A nanobody against cyanobacterial glutathione gamma-glutamylcysteinyltransferase

The target is glutathione gamma-glutamylcysteinyltransferase from Cyanophyceae, possibly a single domain of it, and the binder is a nanobody. All structures and binding effects described here are computed rather than measured.

Target sequence: MKDFDNIQLAEFQQPIRCCNVTALAYAMTSLGFTATVDDIFYVTKLPIASVLDDGMTLAETYDTCVKYVENANLPLTVNLEYFDNPSMTMEKFTDIVEKAVVDANDIHILNFNTKIAHNNPNLEGGHFSLLADYNPSSQEIMIADTNPKRYTRFWKCPIDRMYKACVDKDSACDRSRGMIILQKASLN

Starting design: EVQLVESGGGLVQPGRSLTLSCAASGFTVENVASGWYRQAPGKQRELVAAILRGRTEYADSVKGRFTISRDNAKNSIYLQMNSLRPEDTALYYCAAVVDVNGVSGKYWGQGTQVTVSS

A model of the two together, with the target as the first chain:
């Protein structure tokens, strides 16, 4: 399990509808590059309208991440993976998760449909949170959530259900959901 | 209960100034995205100014003339409108995105009328 326990939630008390920006700050900080939600907005010039009028798509969140990494001169690579990509099978996703959770230099931000991920018909919309752990015996992932008031800070989800939640089409665009991958380069 | 109550609208001559106020209750304005919108007759509602923490943003049509601000002690959001023009005539609304019991939503005031006319 990644060591998100040492990051105090109070450091990331965040404006509503800022789960994506909060996830970016959380990911940067866990990689050793302390960042706040305010830093993300300031460095990237992210419009406030993105919070007021609508949420942000996976693509818009990815663009924000790239802009922050570039403008802050961070030694990170940022990749975007859509789950409607034919190569993104359940088997491929499982392999990615198994490798990611044991690598401290590899942070995955998942973008998913909340109704599907939580198996709760009363939930609506998309969400962004961090891949924290995986138990292959139970086939459950652990999510480090950006909104502990609405969800517990750490919650479990069957990996096949998370896969379906990421395959789900985002009504805000003509694509599935997916993930953003931040990797700190290995020097050796 | 989340409430937003606008005040300060009225009839003013072109070139004059008004300050709109938005008193918030049921949540704290300090850490929420909020803004002023306006709707002129026959037009769609548009975002005029927005504030989130230390950042402010404006529609091109009001840049340099309007200023949004927040007073955390009074739990209020303001719109200072200078150099008013007839095209600024509209119903002005305060709005904020607020989380109530884990459910986020956009909340609106009832609006305050600004009329700019000779």
């Amino acid at each position: 399990m990644k060591d998100f326990d040492n990051i105090q939630l109070a450091e990331f008390q965040q404006p509503i509808r800022c789960c994506n920006v909060t996830a970016l700050a959380y990911a940067m900080t866990s990689l050793g590059f302390t960042a706040t939600v305010d830093d993300i907005f300031y460095v990237t010039k992210l419009p406030i309208a993105s919070v007021l009028d609508d949420g942000m798509t996976l693509a818009e969140t990815y663009d924000t991440c790239v802009k922050y990494v570039e403008n802050a001169n961070l030694p990170l690579t940022v990749n975007l993976e859509y789950f409607d990509n034919p190569s993104m099978t359940m088997e491929k996703f499982t392999d990615i998760v198994e490798k990611a959770v044991v690598d401290a230099n590899d942070i995955h931000i998942l973008n998913f449909n909340t109704k599907i991920a939580h198996n709760n018909p009363n939930l609506e919309g998309g969400h962004f949170s961090l891949l924290a752990d995986y138990n292959p015996s139970s086939q459950e992932i652990m999510i480090a959530d950006t909104n502990p008031k609405r969800y517990t800070r750490f919650w479990k989800c069957p990996i096949d259900r998370m896969y379906k939640a990421c395959v789900d089409k985002d009504s805000a665009c003509d694509r599935s959901r997916g993930m953003i991958i931040l990797q700190k380069a290995s020097l050796n | 209960e989340v409430q937003l109550v606008e005040s300060g609208g009225g009839l003013v001559q072109p070139g004059r100034s008004l300050t709109l106020s938005c008193a918030a209750s049921g949540f704290t304005v300090e850490n929420v995205a909020s803004g002023w919108y306006r709707q002129a007759p026959g037009k769609q509602r548009e975002l005029v100014a927005a504030i989130l923490r230390g950042r402010t943003e404006y529609a091109d049509s009001v840049k340099g003339r309007f200023t949004i601000s927040r007073d955390n002690a009074k739990n209020s959001i303001y719109l200072q409108m200078n150099s008013l023009r007839p095209e600024d005539t509209a119903l002005y609304y305060c709005a904020a995105v607020v989380d109530v019991n884990g459910v986020s939503g956009k909340y609106w005031g009832q609006g305050t009328q600004v009329t700019v006319s000779s």

Residues are numbered sequentially along each chain, not by an antibody scheme. In the starting design, the binder's CDR2 loop lays A50, L52, R55 and E57 around target I48, while binder R53 forms a salt bridge with target D38. Binder A33 in CDR1, L47 in the framework and V97 in CDR3 gather around target L52. CDR3 also reaches target I16, R17 and R150, and binder Y37 and K106 make polar contacts with target D53. Each design is compared with the best one so far, called the parent sequence.

Design 1. With D99N and K106G in place, predicted binding falls. In CDR3, N99 keeps the aspartate's contact with target I16. G106 gives up a salt bridge to target D53 and a hydrogen bond to the backbone of target L52, which also loses contact with binder L47. The two effects cannot be separated, and neither change is kept.

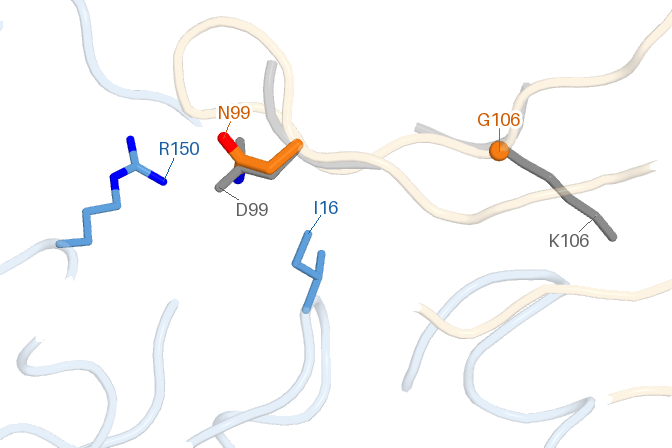
D99N and K106G near target I16 and R150, with the old binder laid onto the new pose, old side chains gray, new ones orange and target residues blue. In every panel, a dashed line is a polar contact in that particular model; the description keeps to bonds found in a majority of the models.

Design 2. Predicted binding strength for the G35V variant seems about level with the parent sequence. The CDR1 valine rests against target L52, which glycine only grazed. Elsewhere, CDR3 gains polar contacts with target R17 and R150, while binder A33, Y37 and L47 each give up a contact. Gains and losses may cancel, and G35 stays.

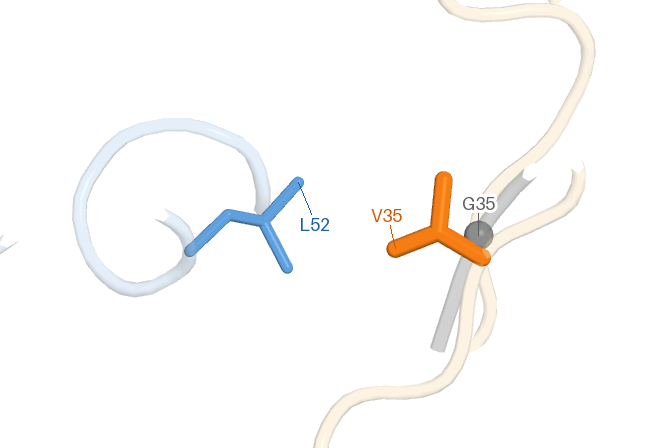
G35V beside target L52.

Design 3. Binding is computed for R55V, and the change helps. The CDR2 arginine lay against target F41 and I48 and hydrogen-bonded to the backbone of target L46. Valine loses that bond but touches target D38, F41, Y42 and I48, and the backbone of binder G54 gains a hydrogen bond to target Y42. A compact nonpolar side chain probably suits this largely hydrophobic patch. R55V is carried forward.

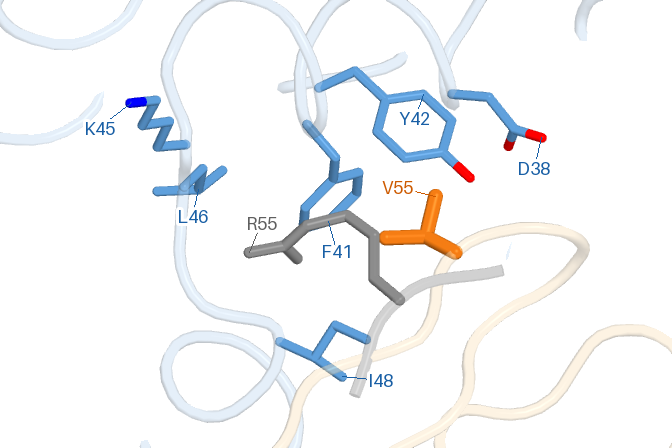
R55V among target D38, F41, Y42, K45, L46 and I48.

Design 4. The variant with N31W and I51W shows a large loss of predicted affinity. In CDR1, N31 hydrogen-bonded to the backbone of target Q14 and leaned on target P15, whereas tryptophan only skims that loop. Binder position 51, in CDR2, remains marginal to the interface, yet nearby G54 loses its bond to target Y42 and V55 parts from target D38 and F41. Added bulk at either site may displace the loops. Both changes are dropped.

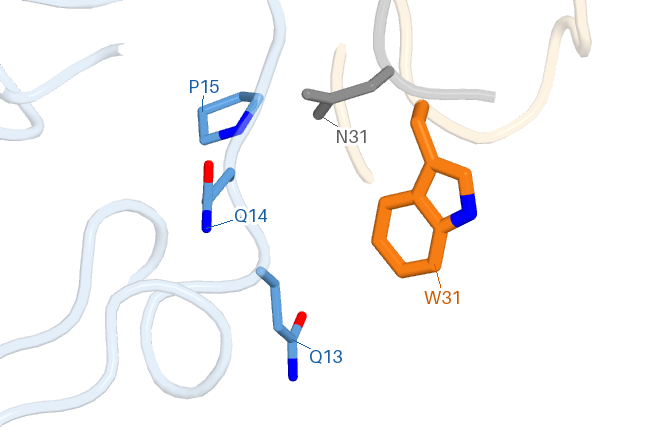
N31W beside target Q13, Q14 and P15.

Design 5. S104T against the parent sequence is roughly a tie in modelled binding. This CDR3 position exchanges a hydrogen bond to target R17 for packing against target I16 and R17, apparently an even trade. Serine stays.

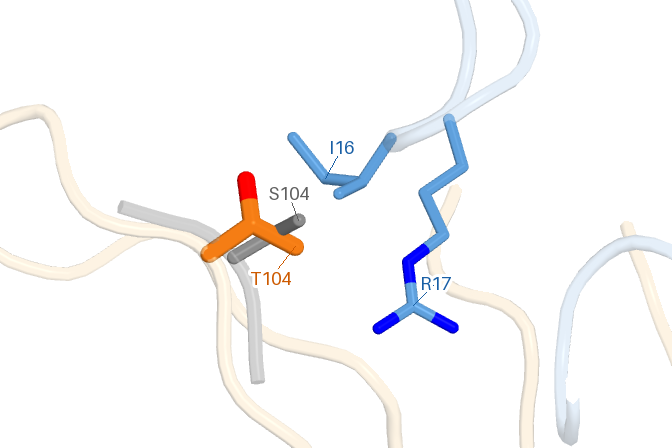
S104T with target I16 and R17.

Design 6. Relative to the parent sequence, K106L makes the nanobody a better predicted binder. The CDR3 lysine touched target L52 and paired with target D53, while leucine only brushes target R17 and L52. Binder L47 regains contact with target L52, and binder Y37 loses its hydrogen bond to target D53. The contacts do not readily explain the gain, though an exposed salt bridge can be worth little in water. K106L is carried forward.

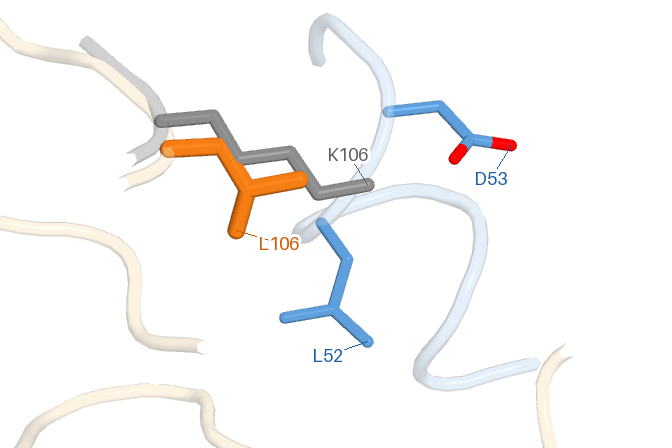
K106L with target L52 and D53.

Design 7. With D99K in place, computed binding stays about level. Lysine keeps this CDR3 position against target I16 while bringing a positive charge close to target R150. The tolerated reversal suggests that charge matters little here. The change is not kept.

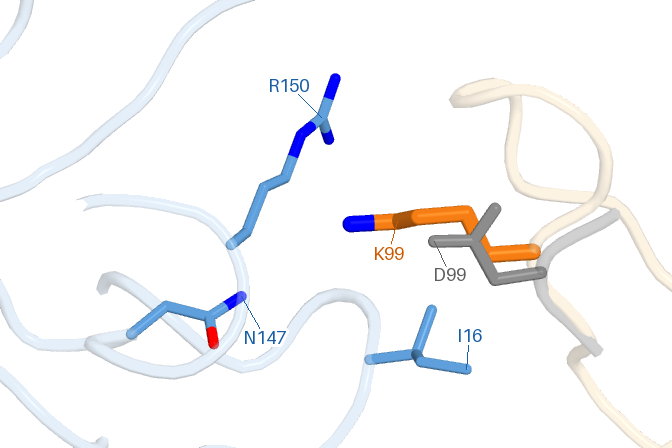
D99K near target I16, N147 and R150.

Design 8. Predicted binding strength for the E57L variant seems lower than for the parent sequence. The CDR2 glutamate lay along target P47 and I48 and hydrogen-bonded to the latter's backbone. Leucine touches target A49 instead, and contacts shift across binder positions 52 to 54. Glutamate probably helps hold the loop in register, and it is retained.

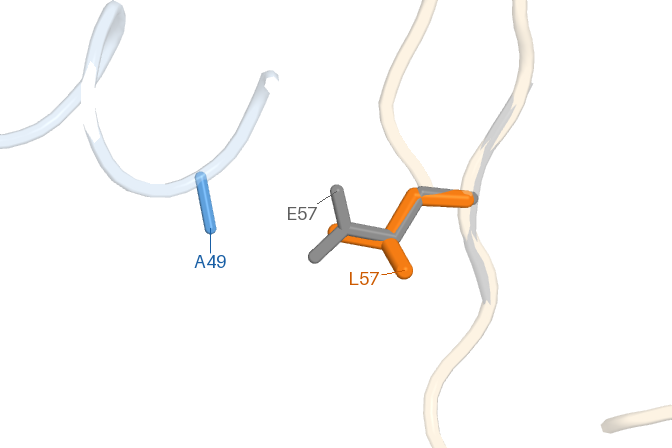
E57L beside target A49, with the old binder laid onto the new pose.

Design 9. Variant V97W brings a large loss of predicted affinity. The CDR3 valine spans target I16, R17 and L52, but tryptophan keeps only the last of these. Binder A33 and L47 also lose contacts with the target, which suggests that the large ring wedges the surfaces apart. Valine stays.

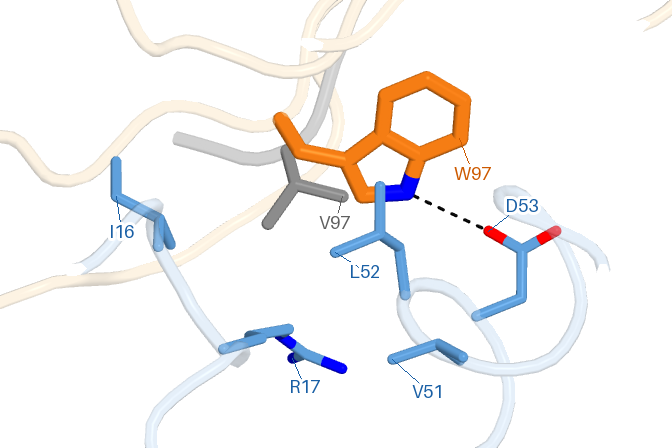
V97W among target I16, R17, V51, L52 and D53.

Design 10. Setting G54L with E57F against the parent sequence gives the parent a large advantage in modelled binding. In CDR2, L54 touches target D38 and keeps a backbone hydrogen bond to it, but loses the one to target Y42. F57 scarcely reaches target I48 and no longer bonds to its backbone. This echoes E57L, although G54L may share the cost. Neither is kept.

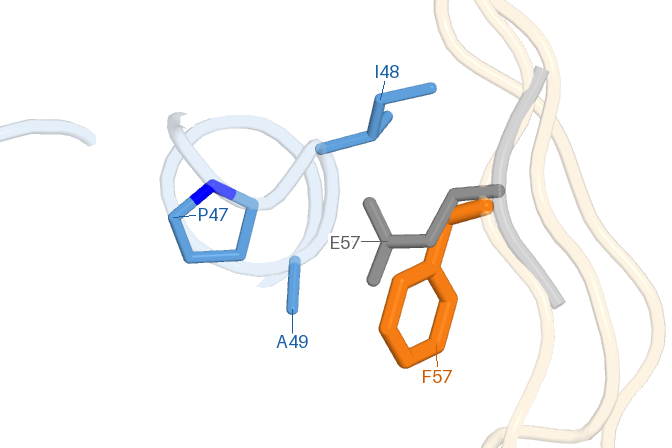
E57F with target P47, I48 and A49.

Design 11. Relative to the parent sequence, V32F makes the nanobody a poorer predicted binder. The CDR1 phenylalanine settles against target I16, which valine hardly reached, but neighbouring binder N31 loses its hydrogen bond to the backbone of target Q13. The new contact may come at the price of a shifted loop. The change is dropped.

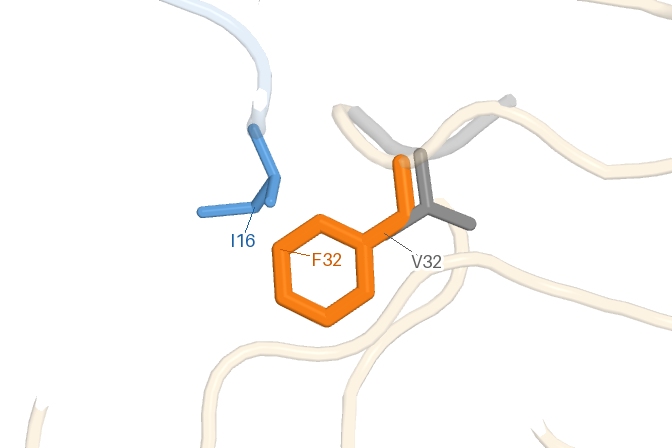
V32F beside target I16.

Design 12. With G54Q and S104D in place, predicted binding rises. In CDR2, Q54 keeps the backbone hydrogen bond to target Y42 but not the one to target D38. In CDR3, D104 replaces serine's hydrogen bond to target R17 with a salt bridge and lies against target I16 and R17. Binder D99 also gains a salt bridge to target R150. Charge pairing is a plausible cause, but neither change is tested alone. Both are carried forward.

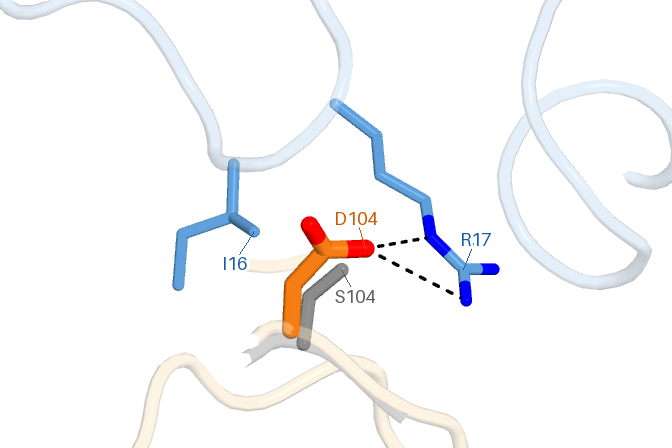
S104D with target I16 and R17.

Design 13. Computed binding strength for the D99E variant seems level with the parent sequence. The longer acid in CDR3 keeps both the contact with target I16 and the salt bridge to target R150, so its reach appears to add nothing. Aspartate stays.

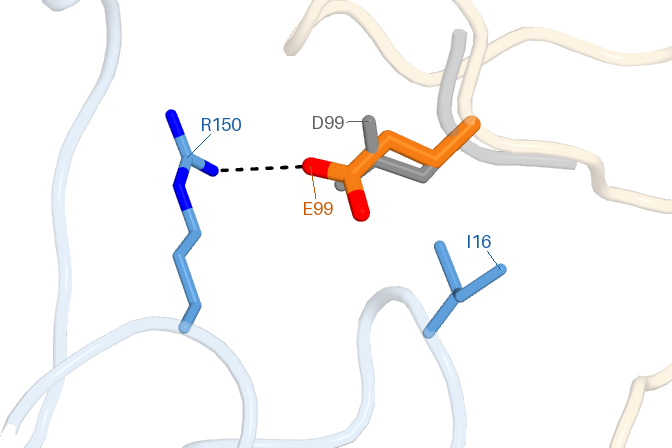
D99E with target I16 and R150.

Design 14. Binding is modelled for R53T, and the change hurts. The CDR2 arginine stretches across target P15, V37 and D38 and forms a salt bridge with the last. Threonine offers only a hydrogen bond to target D38. Both length and positive charge probably count, and arginine is retained.

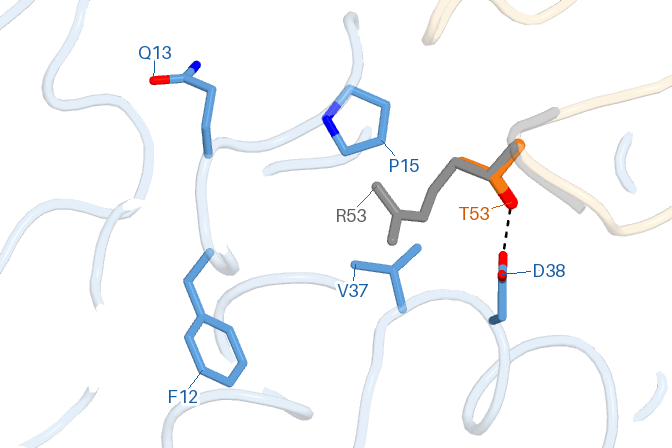
R53T among target F12, Q13, P15, V37 and D38.

Design 15. Variant V103K comes out near parity in predicted affinity. The CDR3 valine has only fleeting contact with target E124, whereas lysine forms a salt bridge with it. The cost of ordering and partly desolvating the lysine may offset the attraction. The change is not kept.

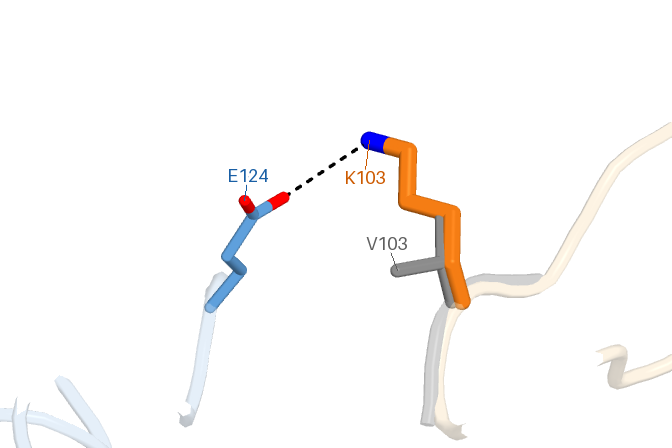
V103K beside target E124.

Design 16. Comparing R53N plus V97E with the parent sequence, predicted binding strongly favors the parent. N53 in CDR2 hydrogen-bonds to target D38 but loses the salt bridge and the reach to target P15 and V37. E97 in CDR3 leaves target L52 and pairs with target R17, while binder D104 loses its own bridge to that arginine. The acids may compete, though either change could drive the loss. Both are dropped.

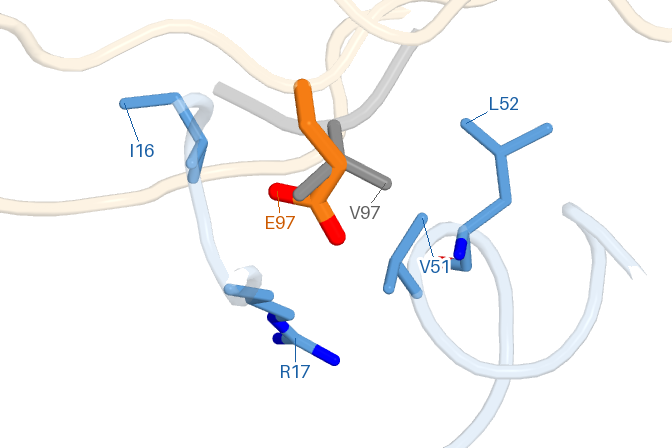
V97E among target I16, R17, V51 and L52.

Design 17. Relative to the parent sequence, Q54E with V55R makes the nanobody a far poorer predicted binder. In CDR2, E54 loses the backbone bond to target Y42 and finds no lasting partner. R55 keeps only target F41 from valine's patch, and binder R53 withdraws from target P15 and V37. Reversing R55V probably accounts for part of the loss, while the share of Q54E is unknown. Neither is kept.

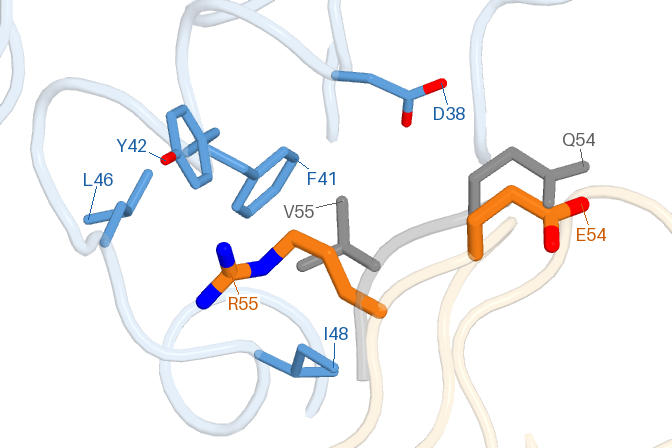
V55R and Q54E with target D38, F41, Y42, L46 and I48.

The best design overall is design 12, which carries G54Q, R55V, S104D and K106L. It is predicted to bind far better than the starting design, and its interface is modelled with confidence.

Final sequence: EVQLVESGGGLVQPGRSLTLSCAASGFTVENVASGWYRQAPGKQRELVAAILRQVTEYADSVKGRFTISRDNAKNSIYLQMNSLRPEDTALYYCAAVVDVNGVDGLYWGQGTQVTVSS

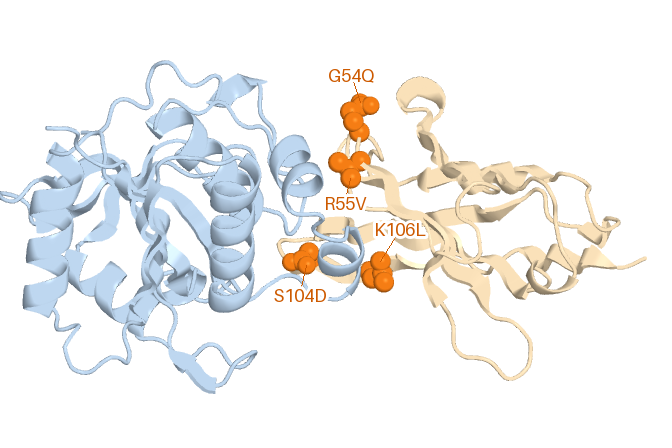
The final complex, with the target pale blue, the binder pale orange and the side chains that differ from the start as orange spheres.

For this target, the predictions favor modestly sized nonpolar side chains on two hydrophobic patches. Binder A50, L52 and V55 cover the surface around target F41 and I48, while binder A33, L47 and V97 surround target L52. Nearby, leucine is preferred to lysine at binder position 106.

Around these patches, the predictions favor particular polar partners: a long, positive binder R53 for target D38, binder E57 for the backbone of target I48, and probably binder N31 for the backbone near target Q13. An acid at binder position 104, facing target R17, is favored at least in company with binder Q54. Binder positions 99 and 103 tolerate the single changes tried, and a new salt bridge does not by itself ensure a predicted gain.

The predictions argue against shortening binder R53, making E57 hydrophobic or returning arginine to position 55. They also argue against added aromatic bulk at the sites tried: every design introducing tryptophan or phenylalanine has lower predicted binding, with the effect isolated at binder positions 32 and 97.